# A nanobody against a DUF4911 domain-containing protein

The target was a bacterial DUF4911 domain-containing protein.

Target sequence: MREIKARIILLKLPVPKIGLFTALMDGSGRNAVVRTKEKKKDLVYVIATPDTYERTLEVLNYIKRHIPELEILGEVSSEELDIG

Starting nanobody, numbered sequentially along the chain: QVQLVESGGGSVQAGGSLRLSCAASGKTSSLKTMGWFRQAPGKEREGVAALNLKFGWTYYADSVKGRFTVSLDNAKNTVYLQMNSLKPEDTALYYCAASSRHLLLLTAIEKWDYWGQGTQVTVSA

Backbone model:
């Protein structure tokens, strides 16, 4: 039986743009959950499922056209991140 | 099944520029990410820059932001690293790497599937 694991994408963007980013993610459907990291406020985690991962990448590409400062740093495991 | 060949290394004075090339051959359609790493004598290999092949997203180590640019020539299956404003601390063996994964952290060195032989960059004061 395969364990279903979240697909977590680490991002960086200016703090003033996080509200816009979240609104754009929400407006693109329910593909992933957005979290901020309290200690590094310009870091954002996008939490997708295996089924929504590819769509989430396409949404991020769309958002980057509107927020060019968005940096997509990489995929991480939940073990590599302190998600509180 | 994928071979990576770097070129463009050499010696340059501080403040100079070099452009590295990495040509990919073989079953390149499986590749999703390509990147550049470097290893200075007595130091651990570190990530420099990465590029997502589908979307063109780029990511850089803080130490090279604003000075280095990674780019892709799809027609030649070639990734470049333009290195400007070079410093002696940029002296290292530079490696091209590639992966079938869409997104990899530069620190996740063991998750990169393919590696080139390296090309030496030497920056003199």
């Amino acid at each position: 039986m395969r364990e279903i694991k979240a697909r977590i994408i680490l991002l960086k963007l200016p703090v003033p743009k996080i509200g816009l980013f979240t609104a754009l993610m929400d407006g693109s459907g329910r593909n992933a959950v957005v979290r901020t990291k309290e200690k590094k406020k310009d870091l954002v985690y996008v939490i997708a499922t295996p089924d929504t991962y590819e769509r989430t990448l396409e949404v991020l590409n769309y958002i980057k056209r509107h927020i060019p400062e968005l940096e997509i740093l990489g995929e991480v495991s939940s073990e590599e991140l302190d998600i509180g | 099944q994928v071979q990576l060949v770097e070129s463009g290394g050499g010696s340059v004075q501080a403040g100079g520029s070099l452009r590295l090339s990495c040509a990919a051959s073989g079953k390149t359609s499986s590749l999703k990410t390509m990147g550049w790493f470097r290893q200075a004598p007595g130091k651990e290999r570190e990530g420099v820059a990465a590029l997502n092949l589908k979307f063109g997203w780029t990511y850089y180590a803080d130490s090279v932001k604003g000075r280095f640019t990674v780019s892709l020539d799809n027609a030649k299956n070639t990734v470049y690293l333009q290195m400007n404003s070079l410093k002696p601390e940029d002296t290292a063996l530079y490696y091209c790497a590639a992966s079938s994964r869409h997104l990899l952290l530069l620190t996740a060195i063991e998750k990169w599937d393919y590696w080139g032989q390296g090309t030496q960059v030497t920056v003199s004061a």

All structures came from modelling, and all effects on binding were predicted from those models rather than measured.

## 1. Trp57 to Phe

Replacing the binder's Trp57, in CDR2, with Phe ranked far lower than the starting design, which remained the template. The tryptophan had packed against target Leu57, Leu60, Asn61 and Lys64 on a helix and Ile72 on a strand, and had hydrogen-bonded to Asn61. The variant could not be placed confidently, perhaps because Phe has a smaller ring and no hydrogen-bond donor.

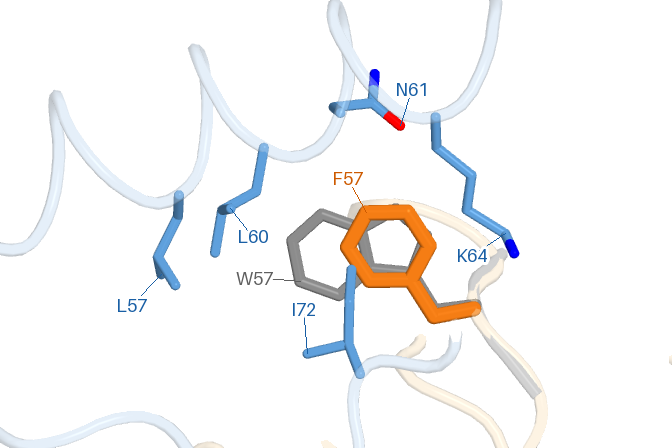
Trp57 to Phe, overlaid on the template's pose near target Leu57, Asn61 and Ile72, with the old side chain gray, the new one orange and target residues blue. These views use one predicted model apiece and draw its polar contacts as dashes; only those that persist from model to model count as bonds in the text.

## 2. Trp57 to Val

With Val at binder position 57, the variant ranked far lower and had no reliable pose. Val is hydrophobic but short, so it probably could neither span the site nor replace the bond to target Asn61.

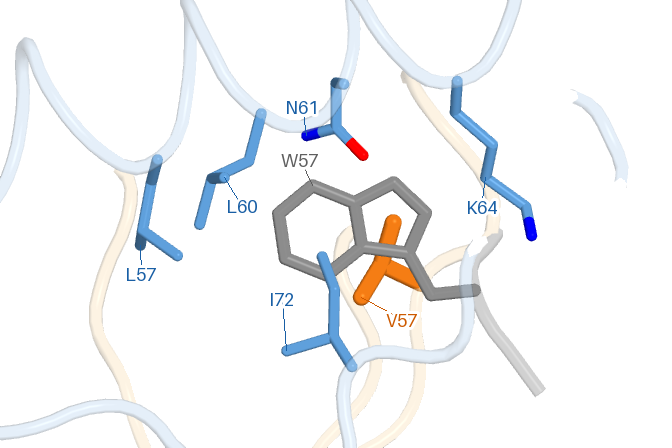
Trp57 to Val, beside target Leu57, Leu60, Asn61, Lys64 and Ile72.

## 3. Leu104 to Asn

Changing Leu104 to Asn in the binder's CDR3 left the ranking about level, and the template was kept. Neither side chain made lasting contact with the target, which likely explains the tolerance.

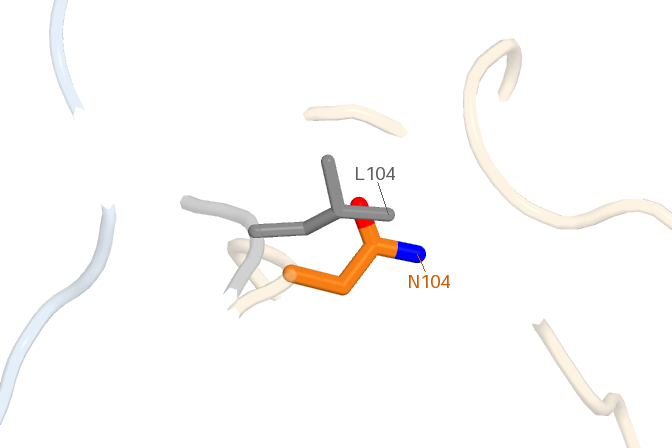
Leu104 to Asn, with no target residue near enough to draw.

## 4. Lys54 to Arg, Phe55 to Asn, Leu105 to His

Together, these binder replacements ranked far lower. In the template, Lys54 only grazed target Glu58, Phe55 lay against target Leu57, Glu58 and Asn61, and Leu105 rested on target Gly74 and Val76. The variant's placement was uncertain. Making two hydrophobic contact residues polar may have hurt, but their effects were not separated.

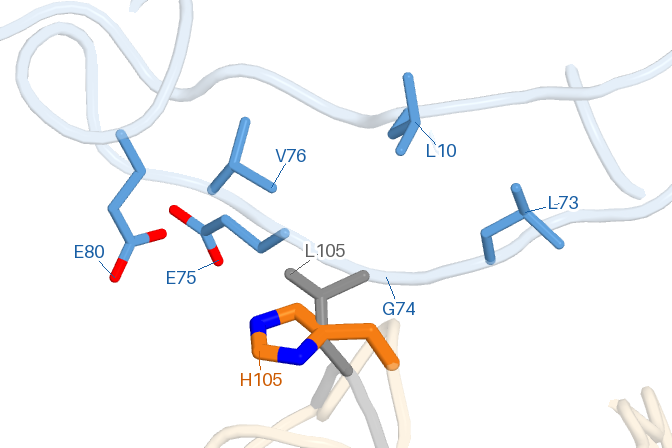
Leu105 to His, overlaid on the template's pose near target Leu73, Gly74 and Val76.

## 5. Phe55 to Gln, Leu104 to Gln, Lys111 to Arg

This variant fell far below the template and gave no dependable pose. Of the binder residues changed, only Phe55 had touched the target consistently, making the loss of its ring a plausible but unisolated cause.

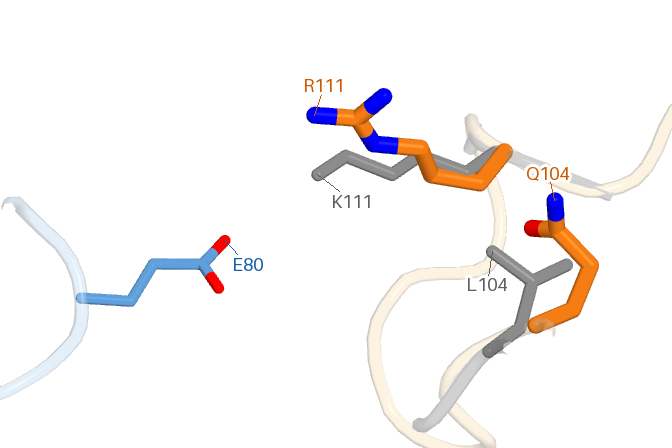
Lys111 to Arg and Leu104 to Gln, overlaid on the template's pose with target Glu80.

## 6. Phe55 to Ala

On its own, the binder replacement Phe55 to Ala ranked far lower. A methyl group could hardly cover target Leu57, Glu58 and Asn61 as the ring had, and no convincing pose emerged.

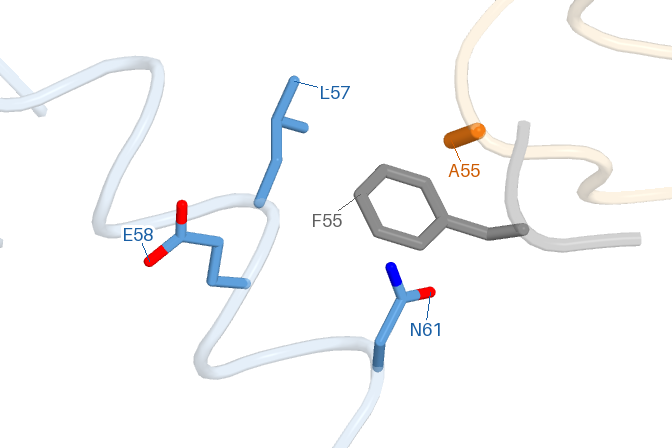
Phe55 to Ala, beside target Leu57, Glu58 and Asn61.

## 7. Phe55 to Leu

Leu at binder position 55 ranked lower, though the drop was smaller than with Ala. The pose was again uncertain. Hydrophobic bulk may have partly substituted for the flat ring against the target helix.

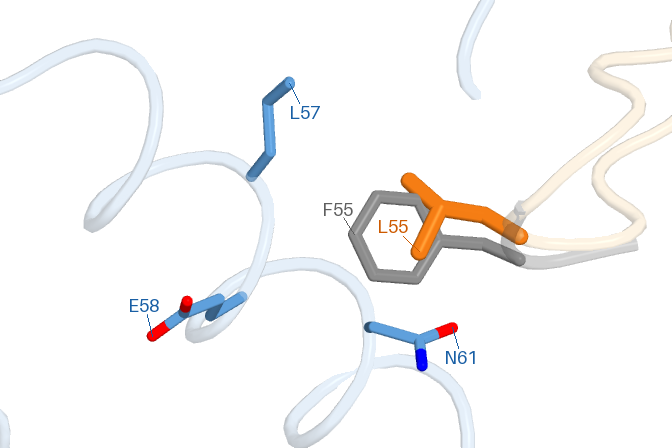
Phe55 to Leu, beside target Leu57, Glu58 and Asn61.

## 8. Phe55 to Thr

Exchanging the binder's Phe55 for Thr ranked far lower, with no settled placement. Small and partly polar, Thr probably offered too little surface to target Leu57 and its neighbours.

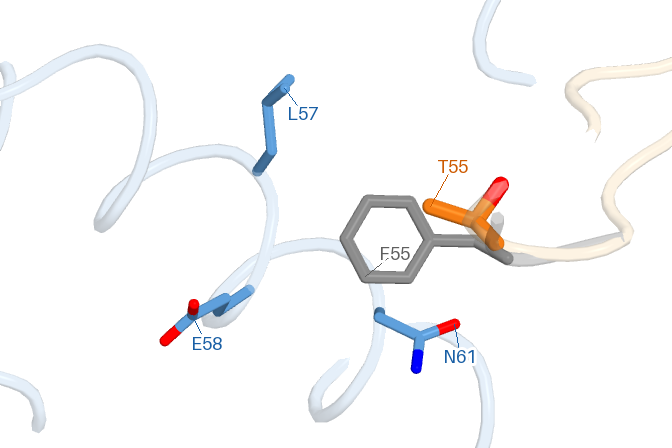
Phe55 to Thr, overlaid on the template's pose near target Leu57, Glu58 and Asn61.

## 9. Phe55 to His, Leu104 to Trp, Leu105 to Asn

The variant carrying these binder replacements ranked far lower and lacked a trustworthy pose. His kept a ring against the target helix, but a smaller, more polar one, while Asn removed the leucine that had met target Gly74 and Val76. Either could have contributed, as could the added bulk of Trp.

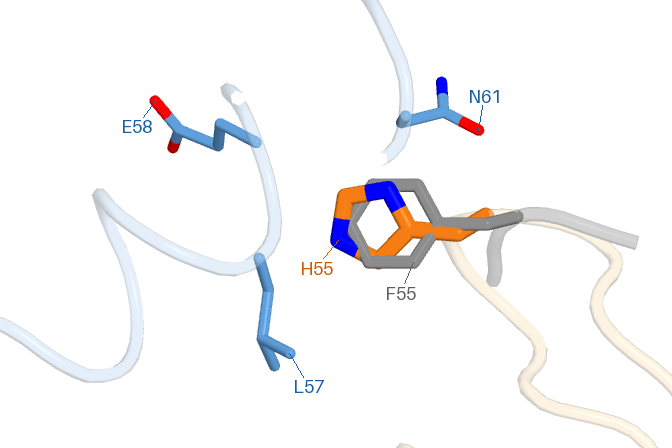
Phe55 to His, beside target Leu57, Glu58 and Asn61.

## 10. Phe55 to Lys

A far lower ranking followed when the binder's Phe55 became Lys. Although target Glu58 offered an opposite charge nearby, the variant found no reliable position. This site appeared to need broad nonpolar packing more than charge.

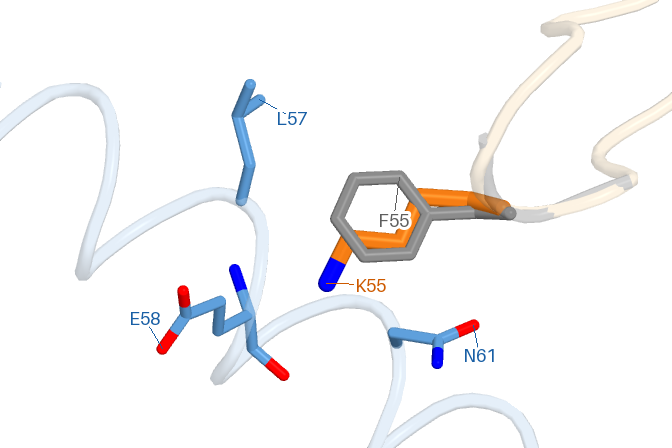
Phe55 to Lys, overlaid on the template's pose near target Leu57, Glu58 and Asn61.

## 11. Phe55 to Ile, Tyr59 to Leu, Leu103 to Ala

This combination ranked far lower, leaving the starting design as the template. Binder Tyr59 had packed against target Leu73, and binder Leu103 against target Ile9, Leu57, Ile72, Gly74 and Glu75. The pose became uncertain, possibly because every replacement shrank a packing side chain, including the ring at 55.

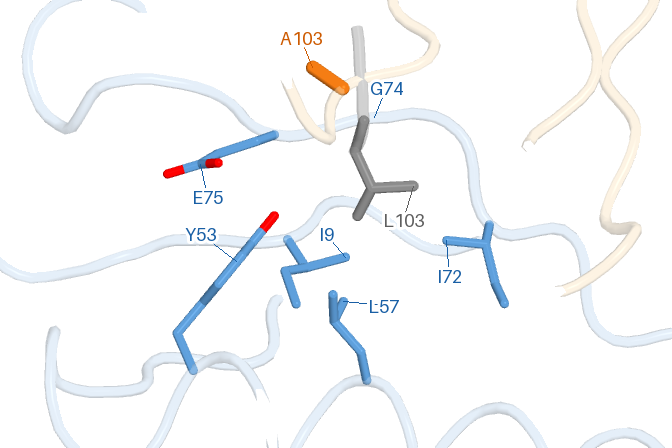
Leu103 to Ala, overlaid on the template's pose near target Ile9, Leu57 and Ile72.

## 12. Lys54 to Arg, Tyr59 to His, Leu103 to Ile

With these replacements the binder ranked higher, and the variant became the template. Where Lys54 had merely brushed target Glu58, Arg formed salt bridges with target Glu54 and Glu58, as suits its broad, positively charged tip. Binder His59 still packed against target Leu73 and added hydrogen bonds to the backbone of target Ile72 and Leu73. Binder Ile103 kept the leucine's contacts except target Leu57.

The new polar contacts may explain the gain, but no replacement was tested alone. Arg54 had also appeared in variant 4, where the accompanying changes may have masked any benefit.

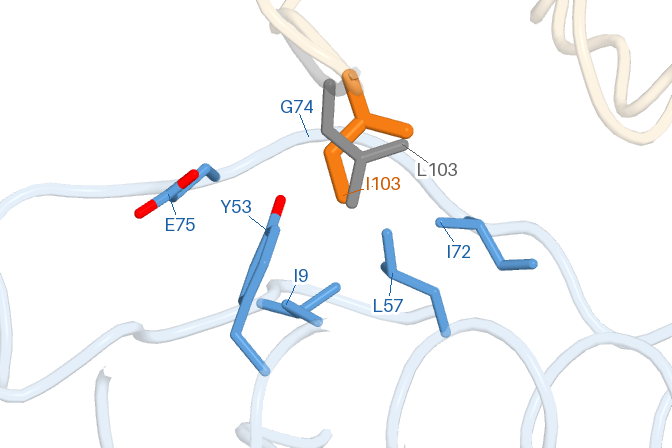
Leu103 to Ile, near target Ile9, Leu57, Ile72, Gly74 and Glu75.

## 13. Ile103 to Val, Leu105 to Ser, Ile109 to Leu

These CDR3 replacements ranked lower and were dropped. Binder Val103 lost the isoleucine's steady packing on target Ile9, Ile72, Gly74 and Glu75. Binder Ser105 only skimmed target Leu73, whereas Leu had covered it along with Gly74 and Val76. Position 109 made no stable contact either way, so the shortened side chains were the likelier causes.

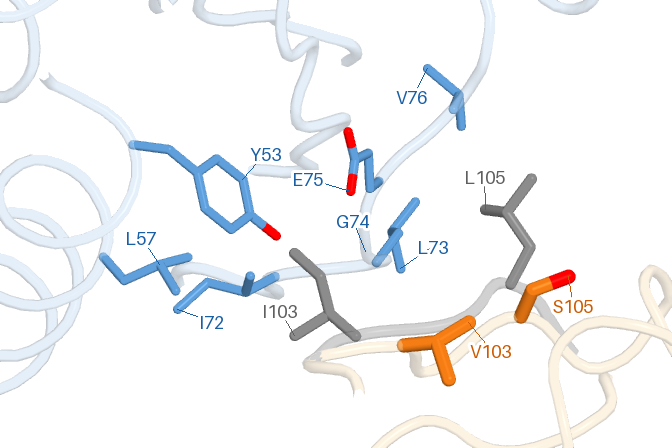
Ile103 to Val and Leu105 to Ser, near target Ile72, Leu73, Gly74 and Val76.

## 14. Asn52 to Asp

Asp in place of the binder's Asn52, in CDR2, ranked higher and was carried into the template. Neither residue held a contact with the target, but the interface shifted elsewhere. Binder His59 gained a hydrogen bond to target Glu71, and binder His102 and Leu104 formed backbone-to-backbone hydrogen bonds with target Glu75 and Leu73, respectively.

Meanwhile, binder Trp57 lost target Leu60, binder Ile103 lost target Ile9, and binder Lys65 lost a salt bridge to target Glu71. Closer pairing of CDR3 with the strand may have outweighed these losses, though the contacts did not show how Asp brought it about.

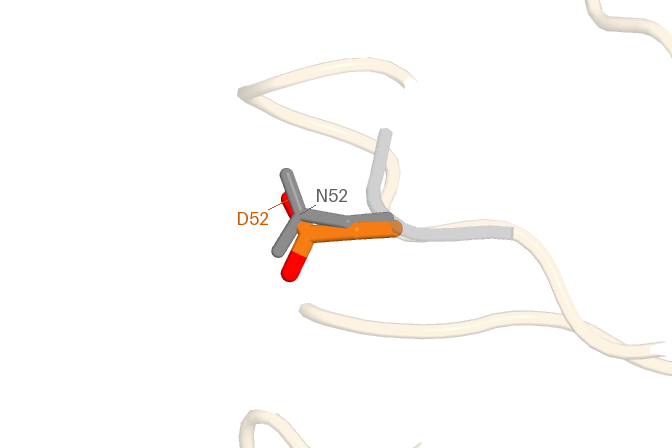
Asn52 to Asp, with no target residue near enough to draw.

## 15. Leu104 to Asp

Turning the binder's Leu104 into Asp ranked lower, so Leu stayed. Its packing and backbone bond with target Leu73 gave way to glancing contact with Leu73 and Gly74. Hydrogen bonds from binder His59 to target Glu71, His102 to target Glu75 and Leu105 to target Leu73 also disappeared.

Asn had been tolerated here while the position was out of contact. Now that it lay against a nonpolar residue on an acidic strand, a negative charge probably disturbed the pairing.

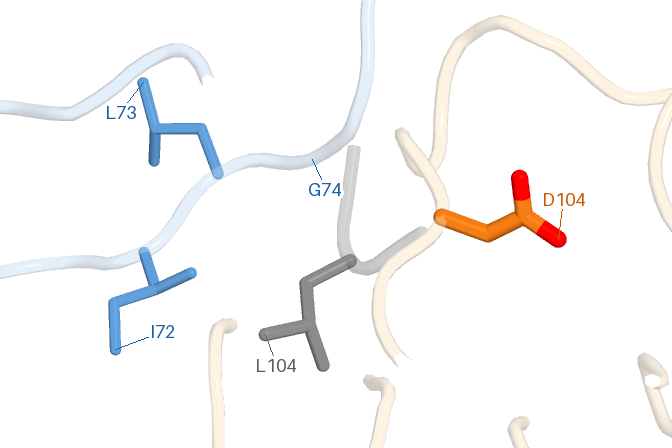
Leu104 to Asp, beside target Ile72, Leu73 and Gly74.

## 16. His102 to Leu

The binder replacement His102 to Leu, in CDR3, ranked higher and became the template. The backbone bond to target Glu75 survived, while the histidine's packing on target Leu57 was lost. Elsewhere, binder Trp57 regained target Leu60 and binder Leu104 reached target Ile72. The benefit may therefore have come indirectly, from neighbours seating more snugly.

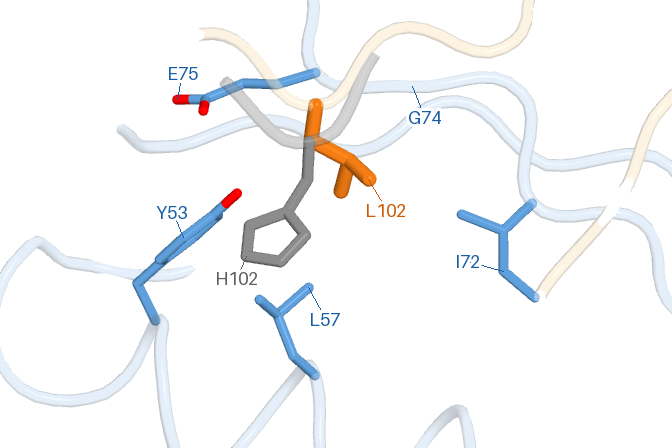
His102 to Leu, near target Tyr53, Leu57, Ile72 and Glu75.

## The resulting design

Variant 16 was the best overall, ranking far higher than the start with a confidently predicted interface. It carried Asn52 to Asp, Lys54 to Arg, Tyr59 to His, His102 to Leu and Leu103 to Ile.

Final sequence: QVQLVESGGGSVQAGGSLRLSCAASGKTSSLKTMGWFRQAPGKEREGVAALDLRFGWTHYADSVKGRFTVSLDNAKNTVYLQMNSLKPEDTALYYCAASSRLILLLTAIEKWDYWGQGTQVTVSA

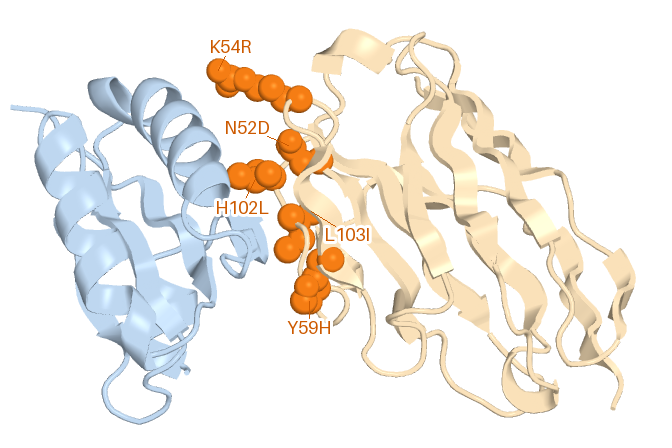
The final complex, with the target pale blue, the binder pale orange and side chains that differ from the start as orange spheres.

## What the predictions favored

On the target helix, the predictions favored large aromatic side chains: binder Phe55 over target Leu57, Glu58 and Asn61, and binder Trp57 bridging to target Ile72 while hydrogen-bonding to Asn61. Every variant that altered either ranked lower. Positive residues met the target's acids, with binder Arg54 at Glu54 and Glu58 and binder Lys111 at Glu80, although neither contribution was isolated.

Along the target strand, they favored hydrogen bonding backed by nonpolar packing. Binder His59 bonded to target Glu71, the backbone of binder Leu102 paired with target Glu75, and binder Leu104 and Leu105 both paired with and packed on target Leu73. Asp at binder position 52 helped without direct contact.

The changes to avoid were smaller or more polar residues at binder positions 55 and 57, a negative charge at 104 and, less certainly, shorter side chains at 103 and 105.